Client: Which surface of my target, a DUF3572 family protein from Rhodospirillales, does this nanobody cover?

Target: MPPKIPKLGREGAETLALHAVSVIVADDELLTQFMSFTGSGADELRTRITDPDFLGAVLDFVLESDITVEKVAQAAGVALETILIARSQLPGMQVDWTP

Starting nanobody: AVQLQASGGGFVQPGGSLRLSCAASGFLLSLRVLGWFRQAPGKEREFVSAIRVLEGTTYYADSVKGRFTISRDNSKNTVYLQMNSLRAEDTATYYCARLYQRGLPPTLRPSDDNVWGQGTQVTVSS

Predicted structure:
Amino acid sequence: MPPKIPKLGREGAETLALHAVSVIVADDELLTQFMSFTGSGADELRTRITDPDFLGAVLDFVLESDITVEKVAQAAGVALETILIARSQLPGMQVDWTP
Amino acid sequence: AVQLQASGGGFVQPGGSLRLSCAASGFLLSLRVLGWFRQAPGKEREFVSAIRVLEGTTYYADSVKGRFTISRDNSKNTVYLQMNSLRAEDTATYYCARLYQRGLPPTLRPSDDNVWGQGTQVTVSS
């Protein structure tokens, strides 16, 4: 039986993603990597932080690297797995397999 | 370094069983999607099975459903492929991979963006 993902709630997931934004904007190297990953400019981190689809993309970027996951989890005071759980509770996460 | 090591291949008669292992180093499996692919001589590498390691969600190619089971052991940072009721057409080199996913479902086609392990040979013959 697959394990159930604990519910963090939409608001809790958004709060965690905002911690991730704070970590990214404070680190010039991460910010550059984020803009390359998403195709977004730095202004979008300021103007789109209320957009749940954008916050999902922020967590997609974080999940690309265990090091980035560790930084965000430490800043937010949560377990590493909570980052993936939070991603699952924001829109835009795809659940079907692509041939 | 990020590495995957596939093992457990061998010779087996039709109807037999083998268990393949994919051990990961340099990253934690729990946040990732792992897949098994196989390549027979003269053919393209094809998808066999995948698992979302945290949730335990699995997917299988139609050709192996009911015969193959993917599983994990997080304490050993390892994913397994239990292959039962083996047939001659299962003969191939088997590869494990960490599937690429950037806000999209993992692709079931082989991709240069996957992290690939070395292959292990499975031969099913009388």

Consultant: It covers a helical face and the C-terminal tail. All structures and binding outcomes here come from computation, not measurement. Numbering is sequential along each chain, with no antibody scheme, and the parent means the best design so far.

Client: What does p.Arg32Tyr do in CDR1?

Consultant: Binder Arg32 forms a salt bridge with target Asp66 and hydrogen-bonds to the backbone of target Leu63. With tyrosine, predicted binding is weaker. The variant cannot be placed reliably, but a neutral ring would forfeit the charge pairing.

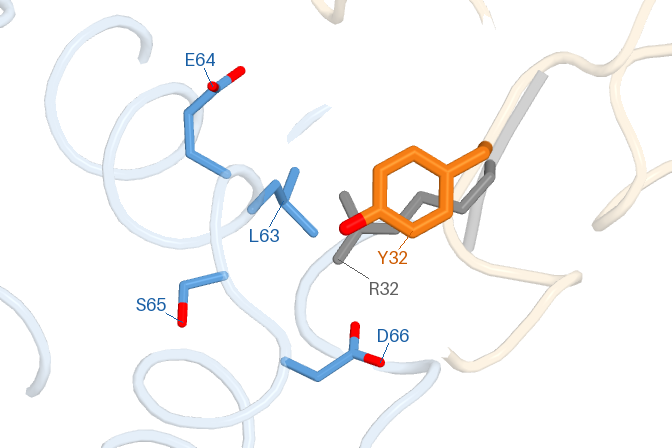
The p.Arg32Tyr variant is overlaid on the parent's pose near target Leu63 and Asp66, with the old side chain gray, the new orange and target residues blue. Only one of the repeated predictions is pictured each time, with dashes for its possible hydrogen bonds; a bond that most other predictions lack is treated as absent in the text.

Client: And p.Pro105Arg in CDR3?

Consultant: The proline rests against Gln94, Asp96 and Trp97 in the target's tail. This variant is predicted to bind more tightly and becomes the parent. Arginine contacts target Met93, and binder Leu104 reaches target Arg87 and Ser88, although binder Leu108 loses a backbone hydrogen bond to target Thr98. Removing proline may let the loop settle against the helix.

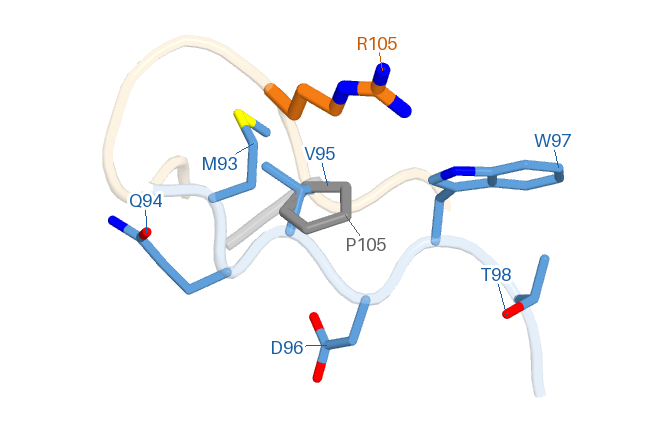
Here p.Pro105Arg appears beside target Met93 through Thr98.

Client: What about p.Ser30Gly?

Consultant: This CDR1 serine hydrogen-bonds to target Glu81. Predicted affinity decreases sharply, and no dependable pose emerges. Losing the hydroxyl and loosening the backbone could both contribute.

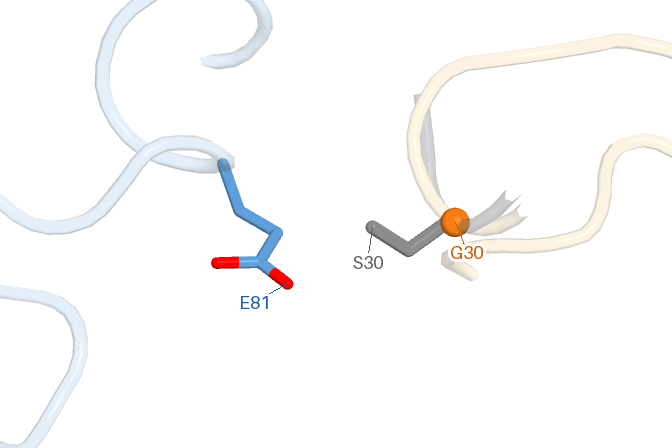
The p.Ser30Gly site is shown with target Glu81.

Client: How do p.Leu31Ile and p.Thr107Pro fare together?

Consultant: Binder Leu31 lies against target Val69, Glu81 and Leu84, while Thr107 in CDR3 has no consistent partner. Predicted binding is essentially unchanged, so the parent stays. Isoleucine keeps the same neighbors, proline finds none, and binder Leu28 gains target Val69. A similar aliphatic side chain seems acceptable at 31.

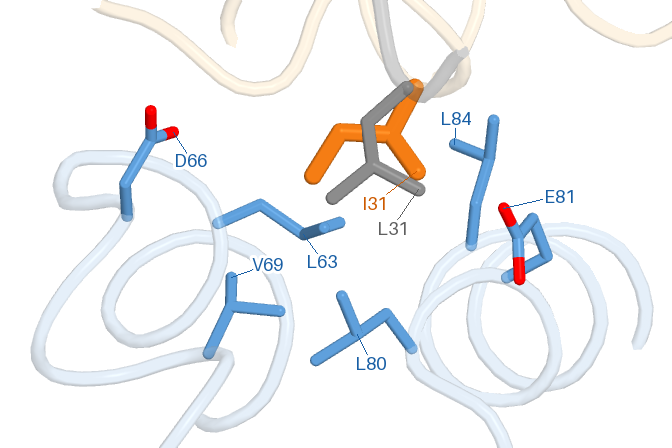
Target Val69, Glu81 and Leu84 surround p.Leu31Ile.

Client: And the same exchange in CDR2, p.Leu54Ile?

Consultant: That leucine sits on target Glu81 and Leu84. The substitution is expected to reduce affinity. Isoleucine retains both contacts, while binder Tyr100 gains a hydrogen bond to target Glu64 and binder Arg102 loses one to the backbone of target Phe37. These contacts do not clearly explain the result.

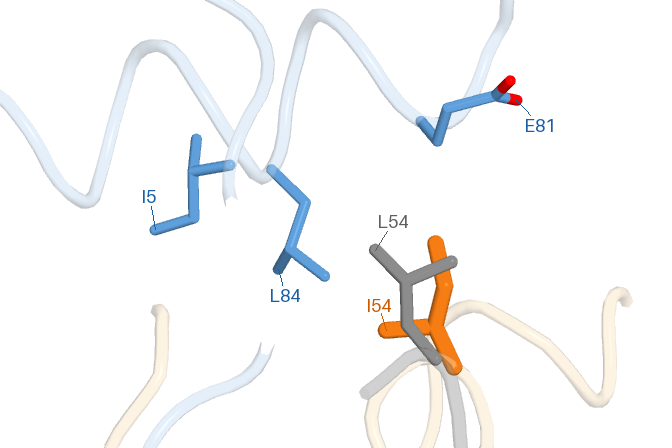
This view shows p.Leu54Ile with target Ile5, Glu81 and Leu84.

Client: What happens with p.Phe27Val and p.Leu28His?

Consultant: In CDR1, Phe27 grazes target Asp66, while Leu28 contacts target Asp66 and Leu80 and hydrogen-bonds to that aspartate through its backbone. The variant is predicted to bind more weakly. Both new residues touch Asp66, and histidine also meets target Glu70 and Leu80, but the hydrogen bond disappears. That loss may outweigh gains elsewhere, though neither substitution is isolated.

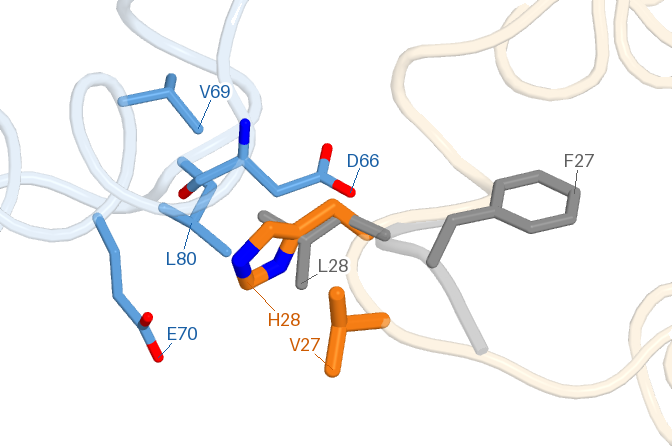
Both p.Phe27Val and p.Leu28His appear near target Asp66, Glu70 and Leu80.

Client: How about p.Glu55Asp with p.Pro106Val?

Consultant: Glu55 in CDR2 has no stable contact, and Pro106 in CDR3 only brushes target Val95 and Trp97. Predicted affinity increases, and both substitutions carry forward. Binder Asp55 remains unengaged, but the valine lies against Trp97 and pairs its backbone with those of target Asp96 and Thr98. Binder Leu108 also regains its Thr98 bond. Valine supplies the amide hydrogen that proline lacks, plausibly helping this strand-like pairing, though its separate contribution is unknown.

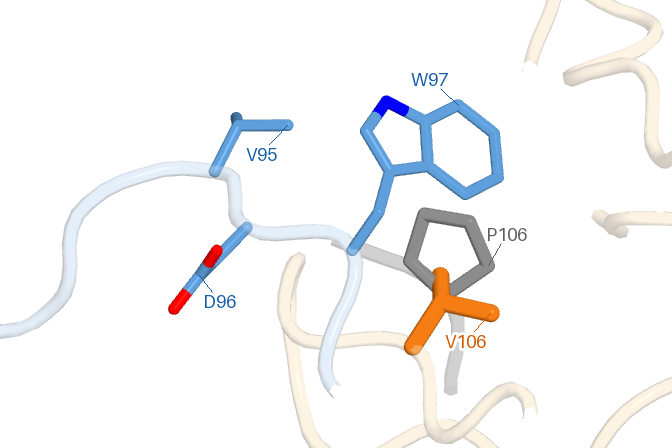
Target Val95, Asp96 and Trp97 are drawn beside p.Pro106Val.

Client: What of p.Leu28Pro, p.Leu29Phe and p.Leu108Asp?

Consultant: Binder Leu28 still touches target Asp66 and Leu80, binder Leu29 has no regular partner, and binder Leu108 contacts target Trp97 and Thr98. Predicted binding is stronger, making this the parent. Proline rests on Asp66, phenylalanine makes no lasting contact, and aspartate meets target Trp97 and Pro99. The backbone hydrogen bonds at 28 and 108 go, but binder Arg98 gains a salt bridge to Asp66 and framework Phe47 reaches Trp97. The benefit may come from this wider readjustment.

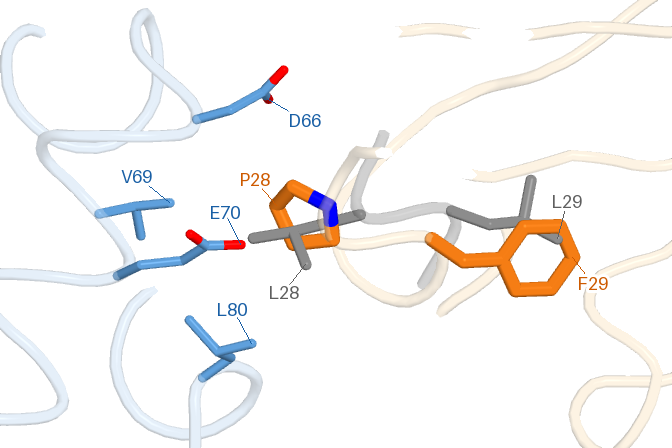
Here p.Leu28Pro and p.Leu29Phe are shown with target Asp66, Val69, Glu70 and Leu80.

Client: And p.Arg102His plus p.Val106Asn?

Consultant: Arg102 in CDR3 leans on target Phe37 and forms a salt bridge with target Glu64, while binder Val106 pairs with the tail. Predicted binding is much weaker. The nanobody shifts, histidine keeps only Phe37, and asparagine has no steady hold. Two anchors appear to be compromised at once.

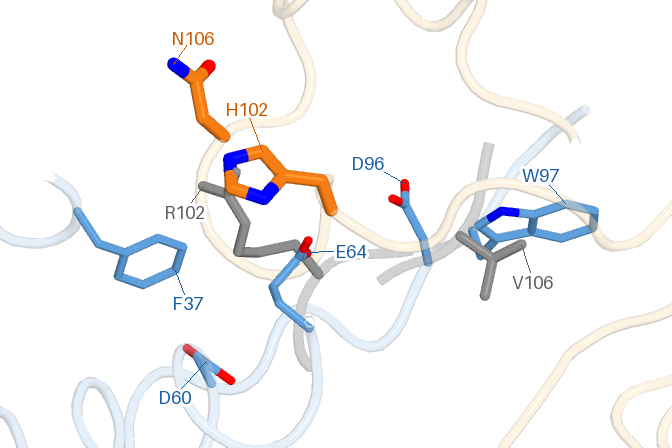
Target Phe37, Glu64, Asp96 and Trp97 accompany p.Arg102His and p.Val106Asn.

Client: What follows from p.Phe27Asp, p.Arg32Phe and p.Asp108His?

Consultant: Binder Phe27 skims target Asp66, binder Arg32 bonds to target Leu63 and Asp66, and binder Asp108 touches target Trp97 and Pro99. The combination is expected to reduce affinity greatly. No trustworthy pose results, but removing a positive charge and adding a negative one near Asp66 is a plausible cause.

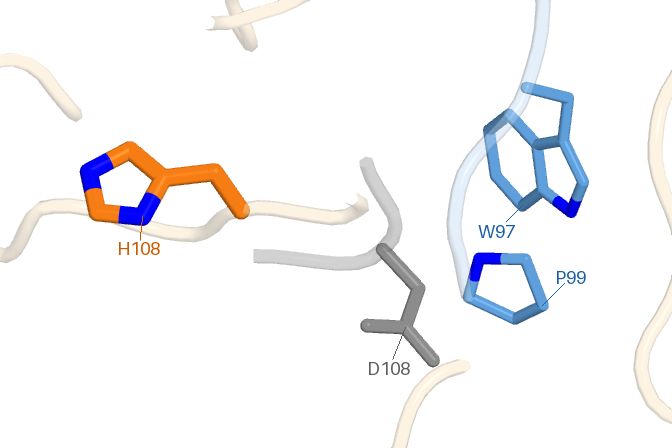
Overlaid on the parent's pose, p.Asp108His is shown with target Trp97 and Pro99.

Client: How about p.Ser30Asp, p.Tyr59Phe and p.Leu104Phe?

Consultant: The serine bonds to target Glu81, the CDR2 tyrosine contacts target Trp97, and the CDR3 leucine covers target Leu84, Ser88 and Met93. Predicted affinity decreases. Aspartate puts a like charge beside Glu81, binder Phe59 loses Trp97, and binder Phe104 loses Met93. Repulsion or poorer packing could be responsible.

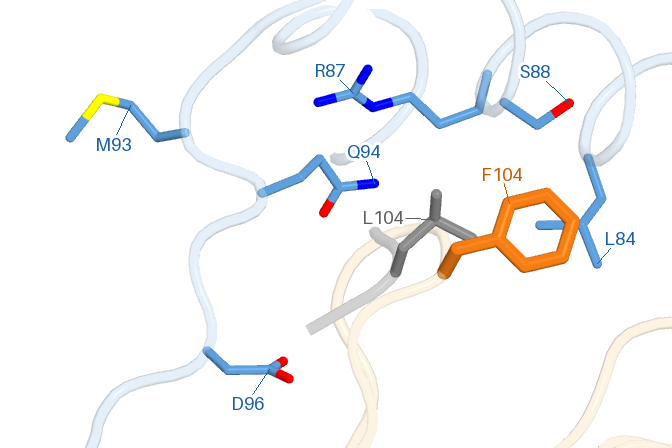
The p.Leu104Phe site appears among target Leu84, Ser88 and Met93.

Client: And p.Phe27Met, p.Pro28Asn and p.Arg105Trp?

Consultant: Binder Pro28 rests on target Asp66, which binder Phe27 hardly reaches, and binder Arg105 now just grazes target Val95 and Asp96. This variant is predicted to bind far more weakly. Methionine stays peripheral and asparagine hydrogen-bonds to Asp66, but the pose moves, with tryptophan against target Arg48, Asp53, Phe54 and Ala57. Binder Arg98 loses its salt bridge, suggesting that the new contacts come at the expense of established ones.

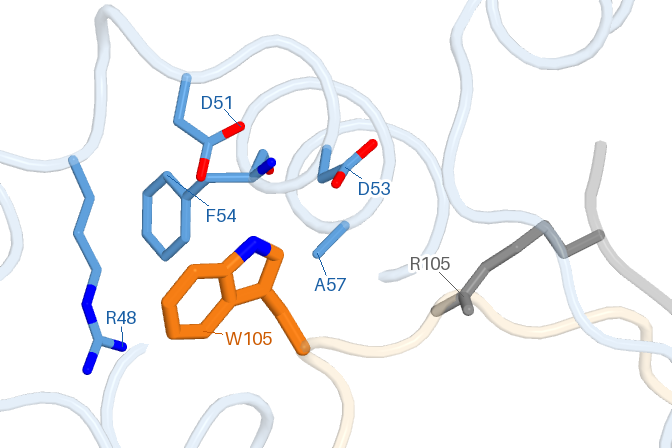
With the parent overlaid on the variant's pose, p.Arg105Trp appears by target Arg48, Asp53, Phe54 and Ala57.

Client: What does p.Leu31Tyr do alone?

Consultant: The leucine occupies a hydrophobic patch formed by target Val69, Leu80 and Leu84. Predicted affinity decreases steeply. Tyrosine reaches target Leu63 and hydrogen-bonds to target Asp66, while binder Arg32 loses its Leu63 bond. Since isoleucine appears tolerated, the larger, polar-tipped ring probably disturbs its neighbors.

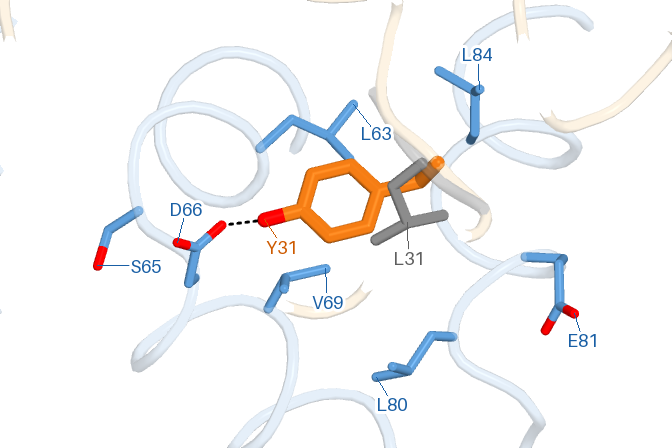
Target Leu63, Asp66, Val69, Leu80 and Leu84 frame p.Leu31Tyr.

Client: What about p.Arg105Tyr with p.Val106Arg?

Consultant: Binder Arg105 lightly touches the tail, whereas binder Val106 bonds to the backbones of target Asp96 and Thr98. Predicted binding is far weaker. Tyrosine contacts target Val95, but the new arginine merely brushes Asp96, and binder Arg102 loses its salt bridge. Lost backbone pairing is a likely contributor.

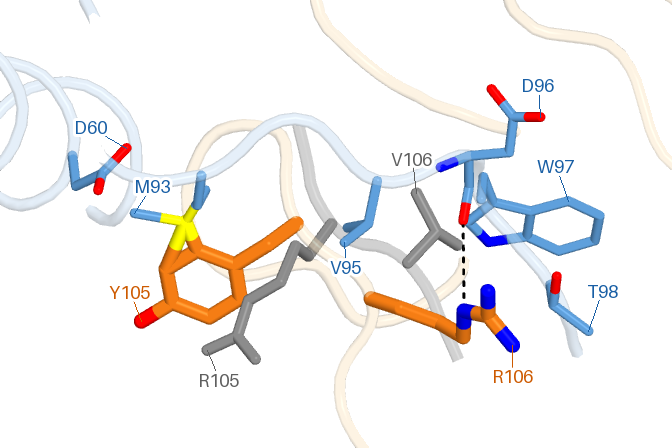
Both p.Arg105Tyr and p.Val106Arg are drawn with target Val95 through Thr98.

Client: And p.Gly103Gln with p.Thr107Met?

Consultant: These CDR3 residues make only glancing contacts, glycine with target Asp60 and Leu84, threonine with target Trp97 and Thr98. The pair is expected to reduce affinity substantially. In a shifted pose, glutamine skims the tail, methionine skims target Glu64, and binder Arg102 and Leu104 lose contacts on the helices. The loop may need glycine's compactness or flexibility, though methionine could also matter.

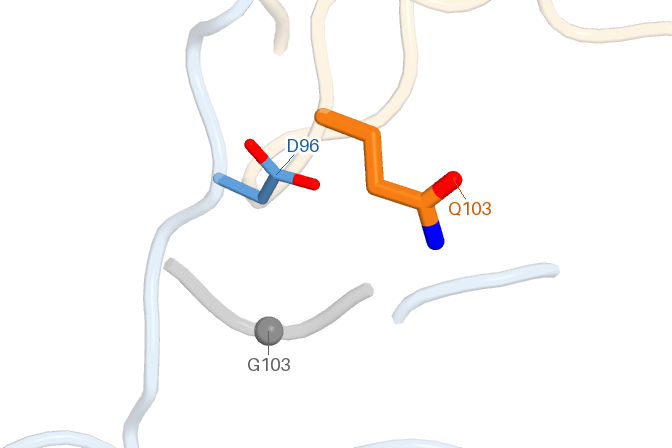
Here p.Gly103Gln appears near target Asp96, with the parent overlaid on the variant's pose.

Client: How do p.Arg52Lys, p.Leu54Asp and p.Arg102Tyr fare?

Consultant: Arg52 in CDR2 scarcely touches target Asp96, binder Leu54 contacts target Glu81 and Leu84, and binder Arg102 engages target Phe37 and Glu64. The variant is predicted to bind much more weakly, and its placement is uncertain. Aspartate could repel Glu81, and tyrosine cannot replace the salt bridge to Glu64.

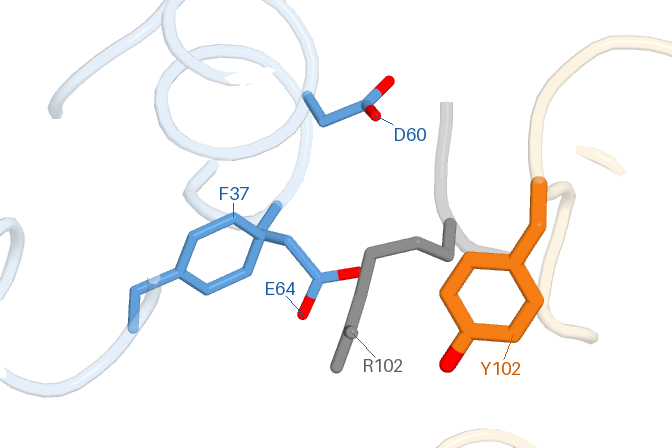
On the parent's pose, p.Arg102Tyr is overlaid beside target Phe37, Asp60 and Glu64.

Client: What about p.Ser30Thr with p.Arg32Tyr?

Consultant: The serine bonds to target Glu81, the arginine to target Leu63 and Asp66. Predicted affinity decreases greatly. Threonine preserves serine's contacts, but tyrosine offers only a hydrogen bond to Asp66. Binder Arg102 also loses target Glu64, and binder Val106 its bond to target Asp96. Given the result for p.Arg32Tyr alone, losing arginine is the likelier cause.

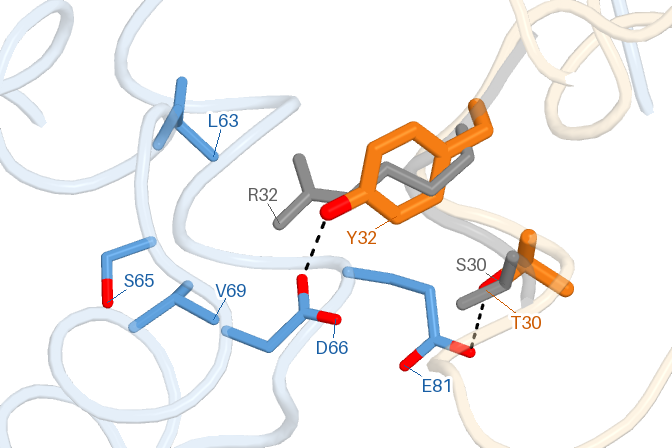
Target Leu63, Asp66 and Glu81 are shown with p.Ser30Thr and p.Arg32Tyr.

Client: Which design comes out best?

Consultant: The one carrying p.Leu28Pro, p.Leu29Phe, p.Glu55Asp, p.Pro105Arg, p.Pro106Val and p.Leu108Asp. It is predicted to bind far more tightly than the starting nanobody, with a confidently modelled interface.

Its sequence is: AVQLQASGGGFVQPGGSLRLSCAASGFPFSLRVLGWFRQAPGKEREFVSAIRVLDGTTYYADSVKGRFTISRDNSKNTVYLQMNSLRAEDTATYYCARLYQRGLRVTDRPSDDNVWGQGTQVTVSS

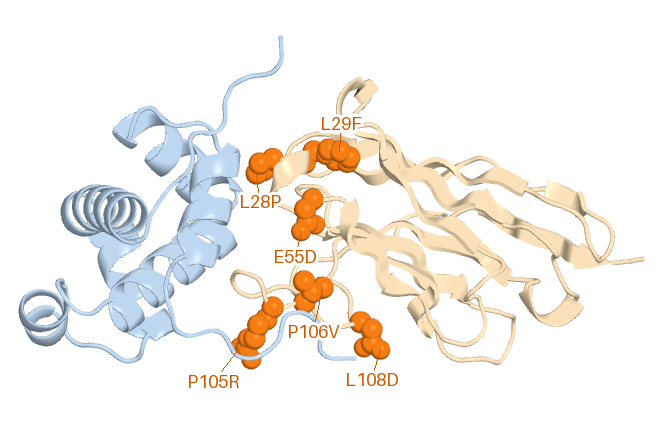
The whole complex shows the target in pale blue and the binder in pale orange, with side chains that differ from the start as orange spheres.

Client: So what does this target want from a binder?

Consultant: On the helical face, the predictions favor positive charges facing acidic residues: binder Arg32 and Arg98 at target Asp66, and binder Arg102 at target Glu64. They also favor a small hydroxyl at binder position 30 for target Glu81, and aliphatic side chains at 31, 54 and 104 around target Leu84, with leucine preferred over isoleucine at 54.

Along the tail, they favor a CDR3 that pairs backbone to backbone, with arginine at 105 and valine at 106 replacing the prolines, while binder Phe47, Tyr59, Leu99, Val106 and Asp108 gather around target Trp97.

They disfavor aromatic rings at binder positions 31 and 32 and glycine at 30. Acids facing target Glu81, aromatics at 105, and replacements for binder Arg102, Gly103 or Val106 also look unfavorable, although that evidence comes only from combined substitutions.